Engineer: The binder covers a largely helical surface of an SCP2 domain-containing protein from Agaricales, where hydrophobic side chains lie among polar and charged ones.

Target: MADDLKVAGFKSSELIALLGAAFKSYSPAEKTSQIKKTNGVFEIVIKNPKGPSPAAQEAIWTIDLKKAGKVTKGKAPTGTKADVTITMDDETFMDLASGKLNGQKAFMTGKLKTKGNIMLATKLDGVLKGTKSKL

Starting minibinder: SRLARRFAERSDRLIDQVKEPEDYERVYDEISRLTEEEEEEIEGEEEEEEFYMTVGLYYLSLFIRYLAVLKKALQ

Modelled complex:
């Protein structure tokens, strides 16, 4: 089920799938707590300009920590406004993940773009807290 | 600006310390403390906007790094 979030050609999707698995493992109380803490909707737009078709050149995920408490593929549904949209290509995401690049440098060089309230990222700290202990 | 640049240099060194999932919470707290210290020096709306943009970008970087470290630990 977490594999629903993986997208061929996007290495970043494997990390996003981990986030999705964490949300599926939440009890109702844990879900309510994270929604209350974060109260925000993130859109993550990942580009792959080397994709073989236009459809293979972009993948979007929505992290809804305002109402639904889940990670889904695609843009935020009609009636749900993304509080922050973060855009970068897959290589940039993986460079951030490996520590080869930091977010400010990515932003300053145009590799990472944001729209909305990037400070919501400060509220993501608890999302994965219980995942390691359950394994 | 000087404030955002100083914050960035200090935060880069902190994020480099995240090697295991257990490092995340400590580094998060250290960056939070650094943010509180440096926000006291903000002068004007332009510097405030630049500073908090930089802070948000560093917390995003930290979270993405954490996902990678956590995934490796779960293998």
């Amino acid at each position: 089920m977490a594999d629903d979030l993986k997208v061929a050609g996007f290495k970043s999707s494997e990390l996003i799938a981990l986030l999705g698995a964490a949300f599926k493992s939440y009890s109702p109380a844990e879900k309510t707590s994270q929604i209350k803490k974060t109260n925000g909707v993130f859109e993550i737009v990942i580009k792959n300009p080397k994709g073989p078709s236009p459809a293979a050149q972009e993948a979007i995920w929505t992290i809804d920590l305002k109402k639904a408490g889940k990670v889904t593929k695609g843009k935020a549904p009609t009636g749900t406004k993304a509080d922050v949209t973060i855009t970068m290509d897959d290589e940039t995401f993986m460079d951030l993940a490996s520590g080869k690049l930091n977010g400010q440098k990515a932003f300053m060089t145009g590799k990472l773009k944001t729209k909305g309230n990037i400070m919501l990222a400060t509220k993501l700290d608890g999302v994965l807290k219980g995942t390691k202990s359950k394994l | 600006s000087r404030l955002a640049r100083r914050f960035a240099e200090r935060s880069d060194r902190l994020i480099d310390q995240v090697k295991e999932p257990e490092d995340y919470e400590r580094v998060y707290d250290e960056i939070s403390r650094l943010t509180e210290e440096e926000e006291e020096e903000i002068e004007g709306e332009e510097e405030e906007e630049e500073f908090y943009m930089t802070v948000g970008l560093y917390y995003l970087s930290l979270f993405i790094r954490y996902l990678a470290v956590l995934k490796k630990a779960l293998q």

How do they meet?

Analyst: The binder's third helix supplies most contacts, running from target F107 and M119 past F93 to L15 and L18. Its first helix reaches target N102, and its second reaches target D125. All structures and outcomes here are computed, not measured. Each step makes swaps in the template, the best binder so far.

Engineer: What happens with L57D, Y59M, R65Y and L67F?

Analyst: The predicted effect is strongly negative. No reliable binding arrangement emerges, so the new contacts are unknown. Binder L57 normally rests against target G103, Q104 and F107, where burying a charge may be costly, but no swap is isolated.

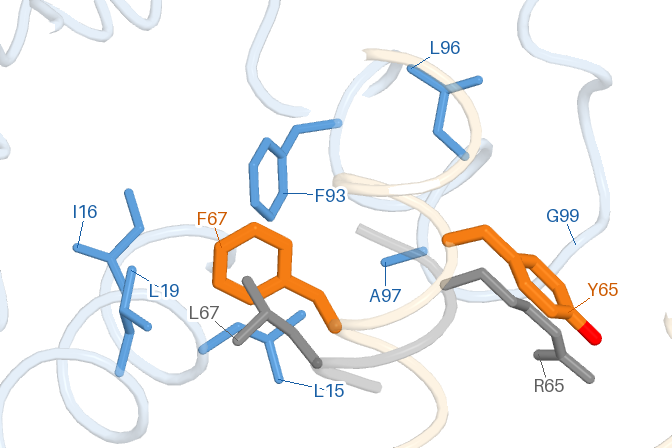
L67F and R65Y near target L15, L19, F93 and A97, with old side chains gray, new ones orange and target residues blue. These views use one predicted model apiece and draw its polar contacts as dashes; the discussion ignores those that don't recur across predictions.

Engineer: And D12H, Y59T and L74F?

Analyst: They come out behind in the prediction. Binder F74 reaches more of the target, including L18 and K132, but H12 loses the hydrogen bond to target N102. The smaller binder T59 still meets target A121 and T122, perhaps covering them less well.

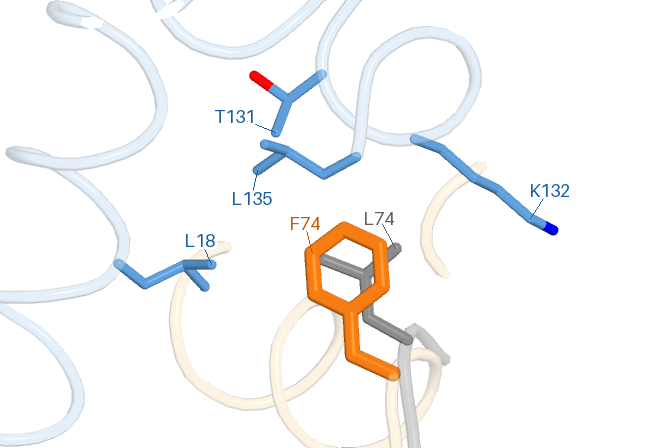
L74F beside target L18, T131, K132 and L135.

Engineer: What about V55I, Y59F and K71M?

Analyst: This step is predicted to be neutral, so the template stays. Binder I55 and F59 keep the same partners, while M71 adds target E14 and L18 to its contact with L15.

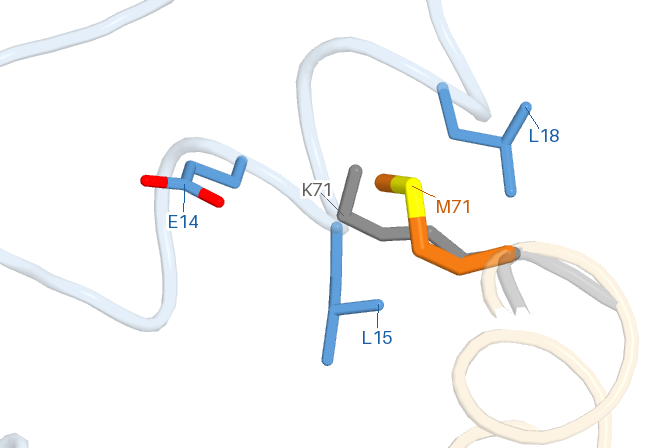
K71M beside target E14, L15 and L18.

Engineer: What does A4L do?

Analyst: It comes out ahead in the prediction and enters the template. In the first helix, alanine and leucine alike only graze target Q104, and binder R65 loses a hydrogen bond to target S98. The contacts don't explain the gain.

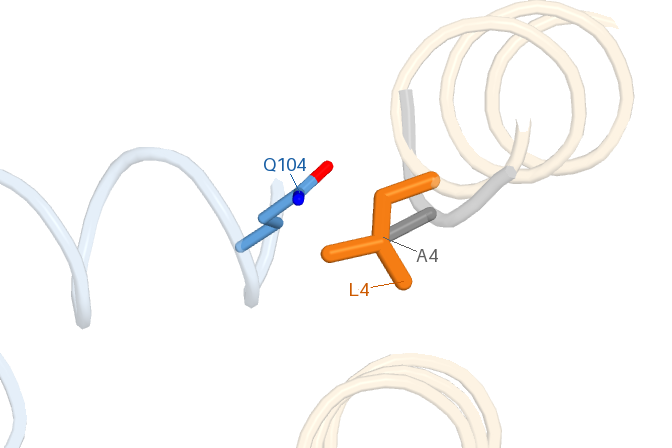
A4L near target Q104.

Engineer: And K71Y?

Analyst: Predicted affinity is about the same, and lysine stays. The ring adds target L18 to E14 and L15, while binder L67 loses touch with target L15, possibly an even trade.

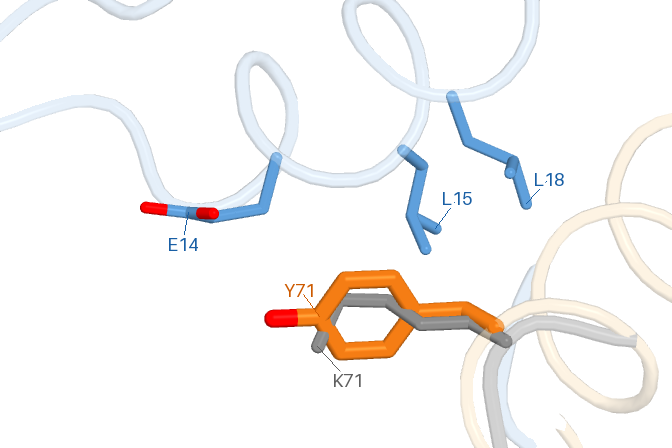
K71Y beside target E14, L15 and L18.

Engineer: How do Y24F, G56K and L67A fare?

Analyst: They are predicted to be highly deleterious. Binder F24 shifts from target D125 to L128 and K129, and binder K56 brings a charge against target A121. Binder A67 meets target L15 and L19 but no longer L128. A buried charge or thinner hydrophobic packing could be responsible.

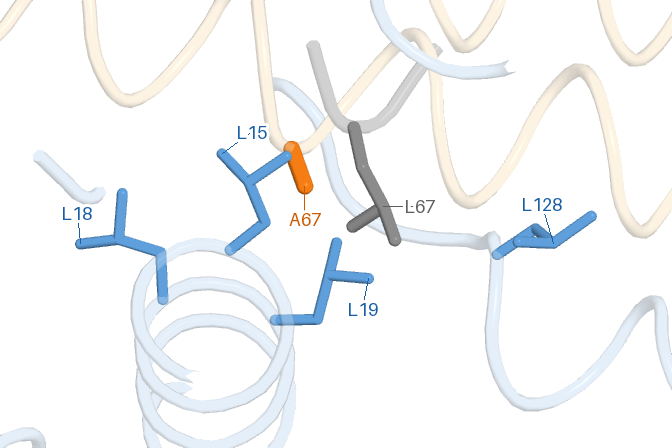
L67A among target L15, L18, L19 and L128.

Engineer: What about D12L, G56L and F63Y?

Analyst: Predicted affinity is lower. Binder L12 cannot make aspartate's hydrogen bond to target N102, and binder L56 adds bulk against target A121 and L124. Binder Y63 bonds to target T131 but leaves L124 and V127. Second-helix contacts also rearrange, suggesting that the larger side chains alter how the binder sits.

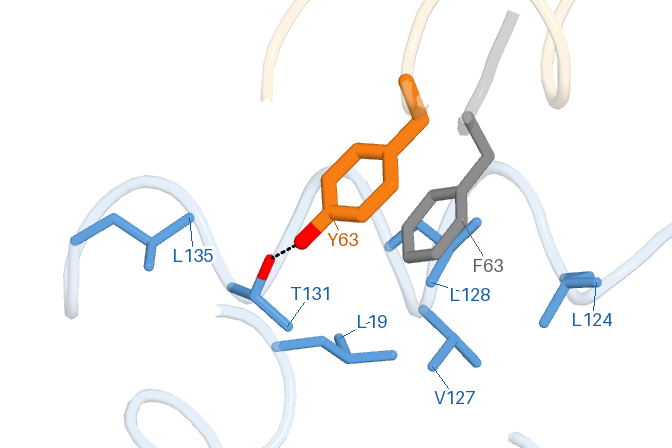
F63Y near target L19, L124, V127, L128 and T131.

Engineer: And Y24H, M53E, T54N and Y58V?

Analyst: The predicted effect is positive, and all four join the template. In the second helix, H24 gains a hydrogen bond to target D125. Binder E53 stays against target F107 and I118, while binder N54 and V58 largely withdraw from target Q104, which binder A8 now meets. The new bond may help, but the credit can't be divided.

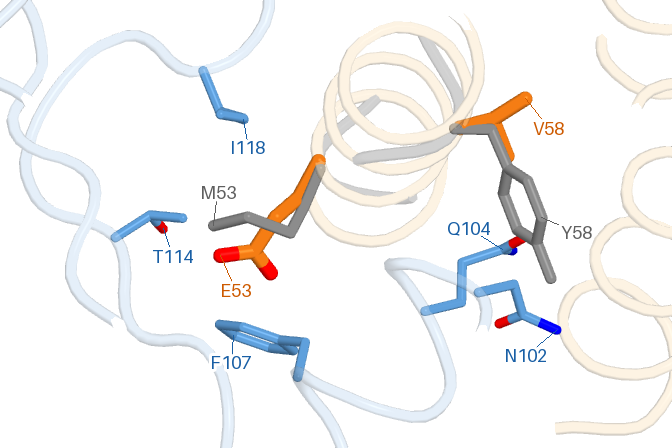
M53E and Y58V near target N102, Q104, F107 and I118.

Engineer: What comes of D12N, E53F and A-for-F at 63, F63A?

Analyst: Together they are predicted to be beneficial and are carried forward. Binder N12 adds a hydrogen bond to target Q104. Binder F53 offers target F107 and I118 a ring, plausibly a better match than a carboxylate. Binder A63 gives up phenylalanine's hydrophobic contacts, but its backbone bonds to target D125, perhaps because the helix can sit closer.

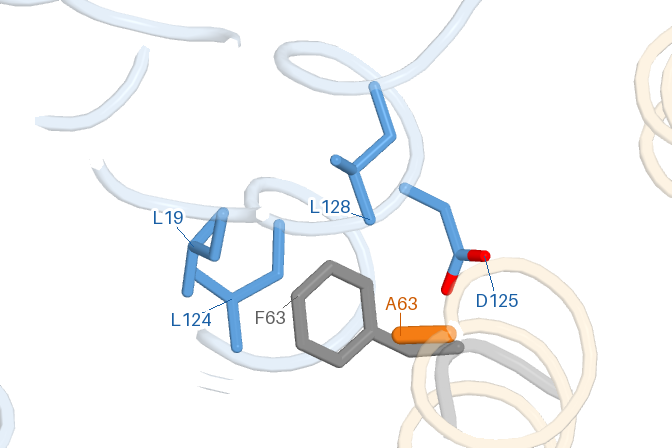
F63A near target L19, L124, D125 and L128.

Engineer: How about E22S, H24Y, F53L and Y59F?

Analyst: They come out level in the prediction and aren't kept. Binder S22 loses the salt bridge to target K132, Y24 the bond to target D125, and L53 the contact with target I118. Binder Y28 regains a bond to target T122, which may compensate.

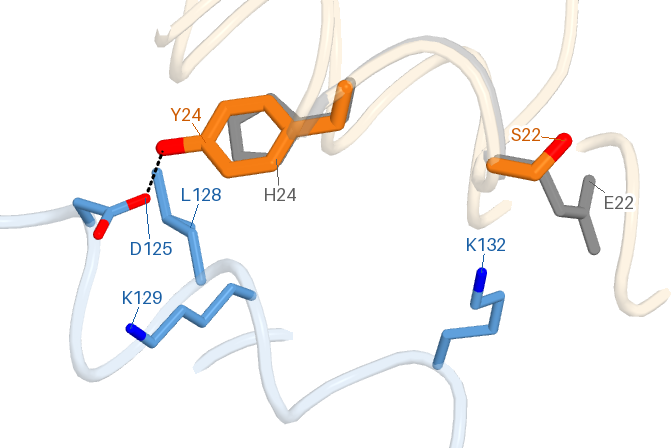
H24Y and E22S near target D125, L128, K129 and K132.

Engineer: And N12T, F53Y, A63R and K71M?

Analyst: Predicted affinity is much lower. Binder R63 lies against target L124, D125 and L128 without alanine's backbone bond, and binder H24 and L62 both leave D125. Binder M71 also forfeits a salt bridge to target E14. Crowding by arginine is plausible, though not isolated.

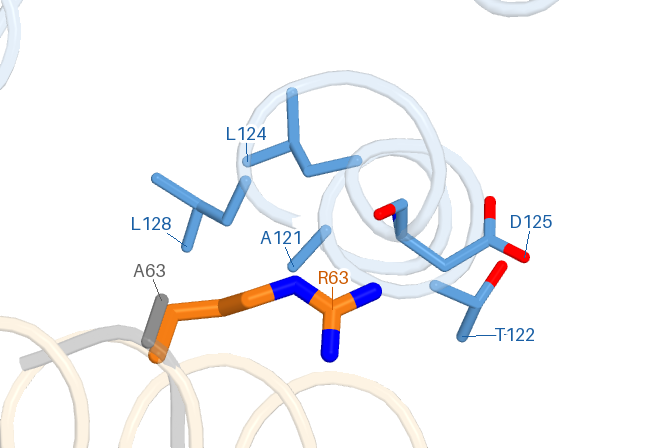
A63R near target L124, D125 and L128.

Engineer: What do H24Y, N54S, S61A and K71Y do?

Analyst: They are predicted to be harmless, without improving the template. Binder A61 loses the hydrogen bond to the backbone of target G103, while binder S54 gains one to target Q104. Binder Y24 still bonds to target D125, and Y71 trades the salt bridge for contact with target L18.

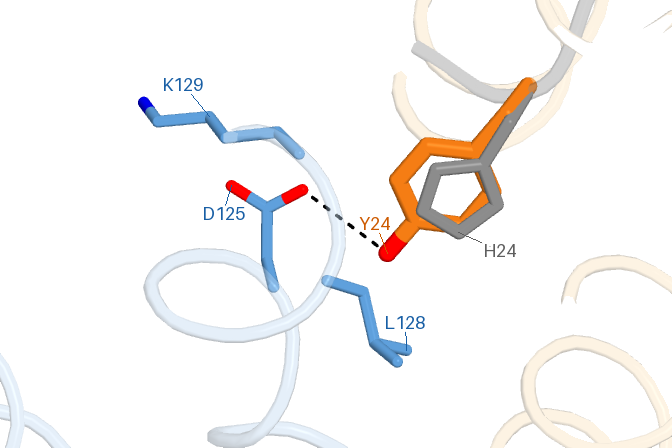
H24Y beside target D125, L128 and K129.

Engineer: What about A8T, P21V, A63Y and A68Y?

Analyst: This step is predicted to be harmful. Binder T8 and V21 keep their partners, and Y68 spreads from target A97 to M94 and S98. Binder Y63 bonds to the target backbone at T122 and D125, but binder H24 and L62 lose packing against D125, possibly displaced by the ring.

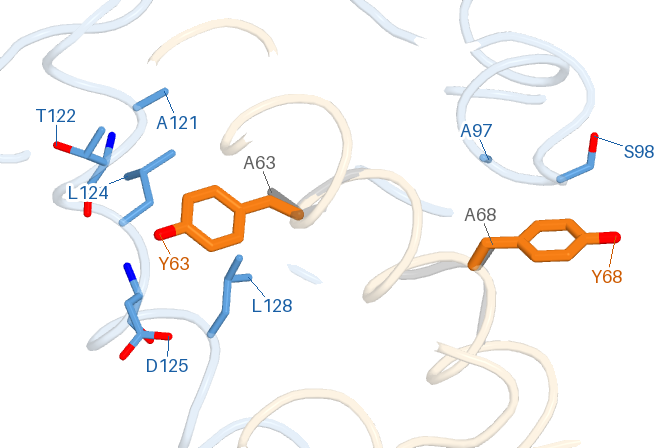
A63Y and A68Y near target A97, S98, T122 and D125.

Engineer: And F53Y, S61A and A63G?

Analyst: The predicted effect is negligible, leaving the template unchanged. Binder Y53 adds a hydrogen bond to target T114, while A61 drops the one to target G103. Binder G63 keeps the backbone bond to target D125, consistent with small residues fitting here.

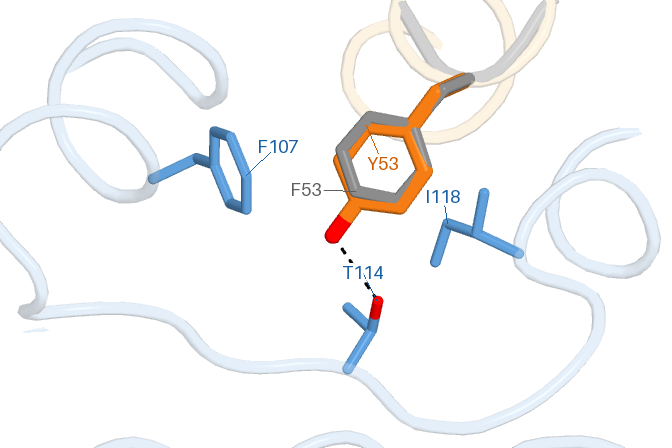
F53Y beside target F107, T114 and I118.

Engineer: How do E22D, Y28F, A68L and L70I fare?

Analyst: Predicted affinity hardly moves, so none is adopted. The shorter binder D22 loses the salt bridge to target K132, and F28 still meets target D125. Binder L68 adds target L15 and S98, while I70 shifts to target L135. These sites appear tolerant.

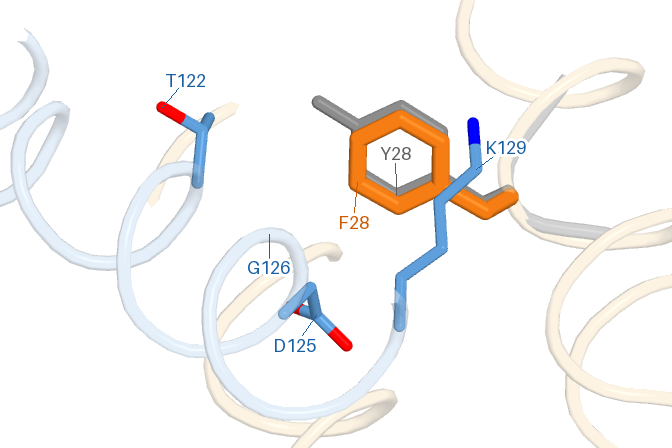
Y28F near target T122, D125, G126 and K129.

Engineer: What happens with L57N, R65V and L67W?

Analyst: They come out far behind in the prediction. Binder N57 retains only target F107, and V65 loses the bond to the backbone of target S98. Binder W67 reaches target F93 and L124, but its bulk may unseat the helix, since binder L62 and A63 lose their links to target D125.

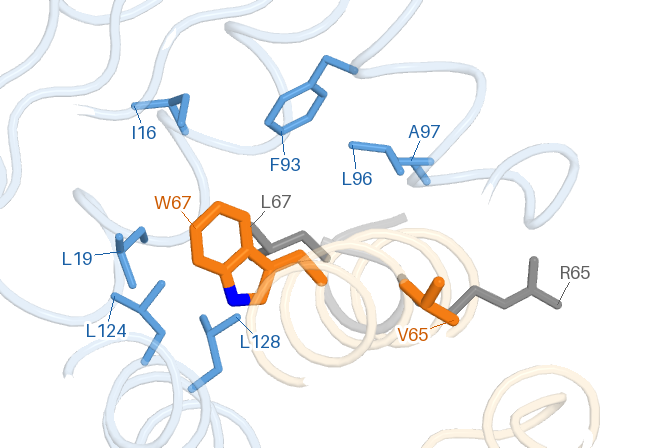
L67W and R65V near target L19, F93, L96, A97 and L124.

Engineer: And E25Q, N54L, L62V and Y66H?

Analyst: The predicted effect is sharply negative. Binder H66 bonds to target D125, replacing tyrosine's bonds to target L128 and T131. The shorter binder V62 loses target D125, and Q25 only brushes target K129. Tyrosine's bonds also vanish in a neutral step, so their loss alone seems an insufficient explanation.

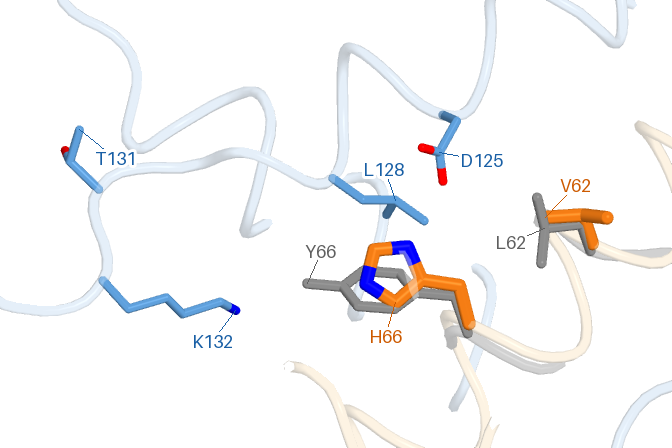
Y66H and L62V near target D125, L128, T131 and K132.

Engineer: What does A63Y do alone?

Analyst: It is predicted to be deleterious. The ring contacts target L124, D125 and L128, yet binder H24 and Y66 lose hydrogen bonds to target D125 and L128, respectively. With the swap isolated, the likely lesson is that bulk here disturbs more than it adds.

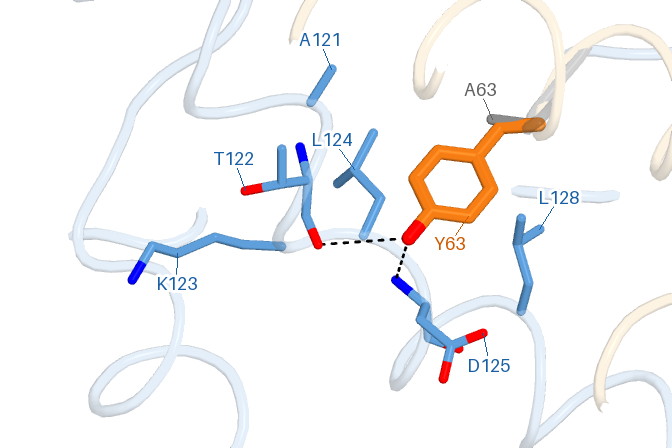
A63Y beside target L124, D125 and L128.

Engineer: Which design is best overall?

Analyst: The template carrying A4L, D12N, Y24H, M53F, T54N, Y58V and F63A. Its predicted affinity is far higher than the starting binder's, and its interface is confidently modelled.

Final sequence: SRLLRRFAERSNRLIDQVKEPEDHERVYDEISRLTEEEEEEIEGEEEEEEFYFNVGLVYLSLAIRYLAVLKKALQ

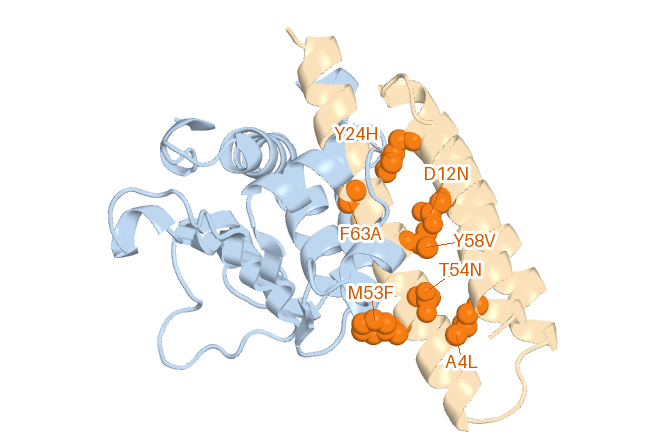
The final complex, with the target pale blue, the binder pale orange and changed side chains as orange spheres.

Engineer: What does this target want from a binder?

Analyst: The predictions favor a hydrophobic face on the third helix: F53 and L57 against target F107, I64 against target F93, and L67 among the target's leucines. Binder position 63 does best small, as alanine or glycine. Around that core, the favored design has polar partners, N12 for target Q104 and H24 for target D125, and keeps L4, whose benefit is unexplained. Binder position 71 tolerates several side chains.

They disfavor bulk at binder position 63. With less certainty, because the swaps come in groups, they also argue against polar residues at 57, large ones at 56, resizing L67, and replacing L62, R65 or Y66.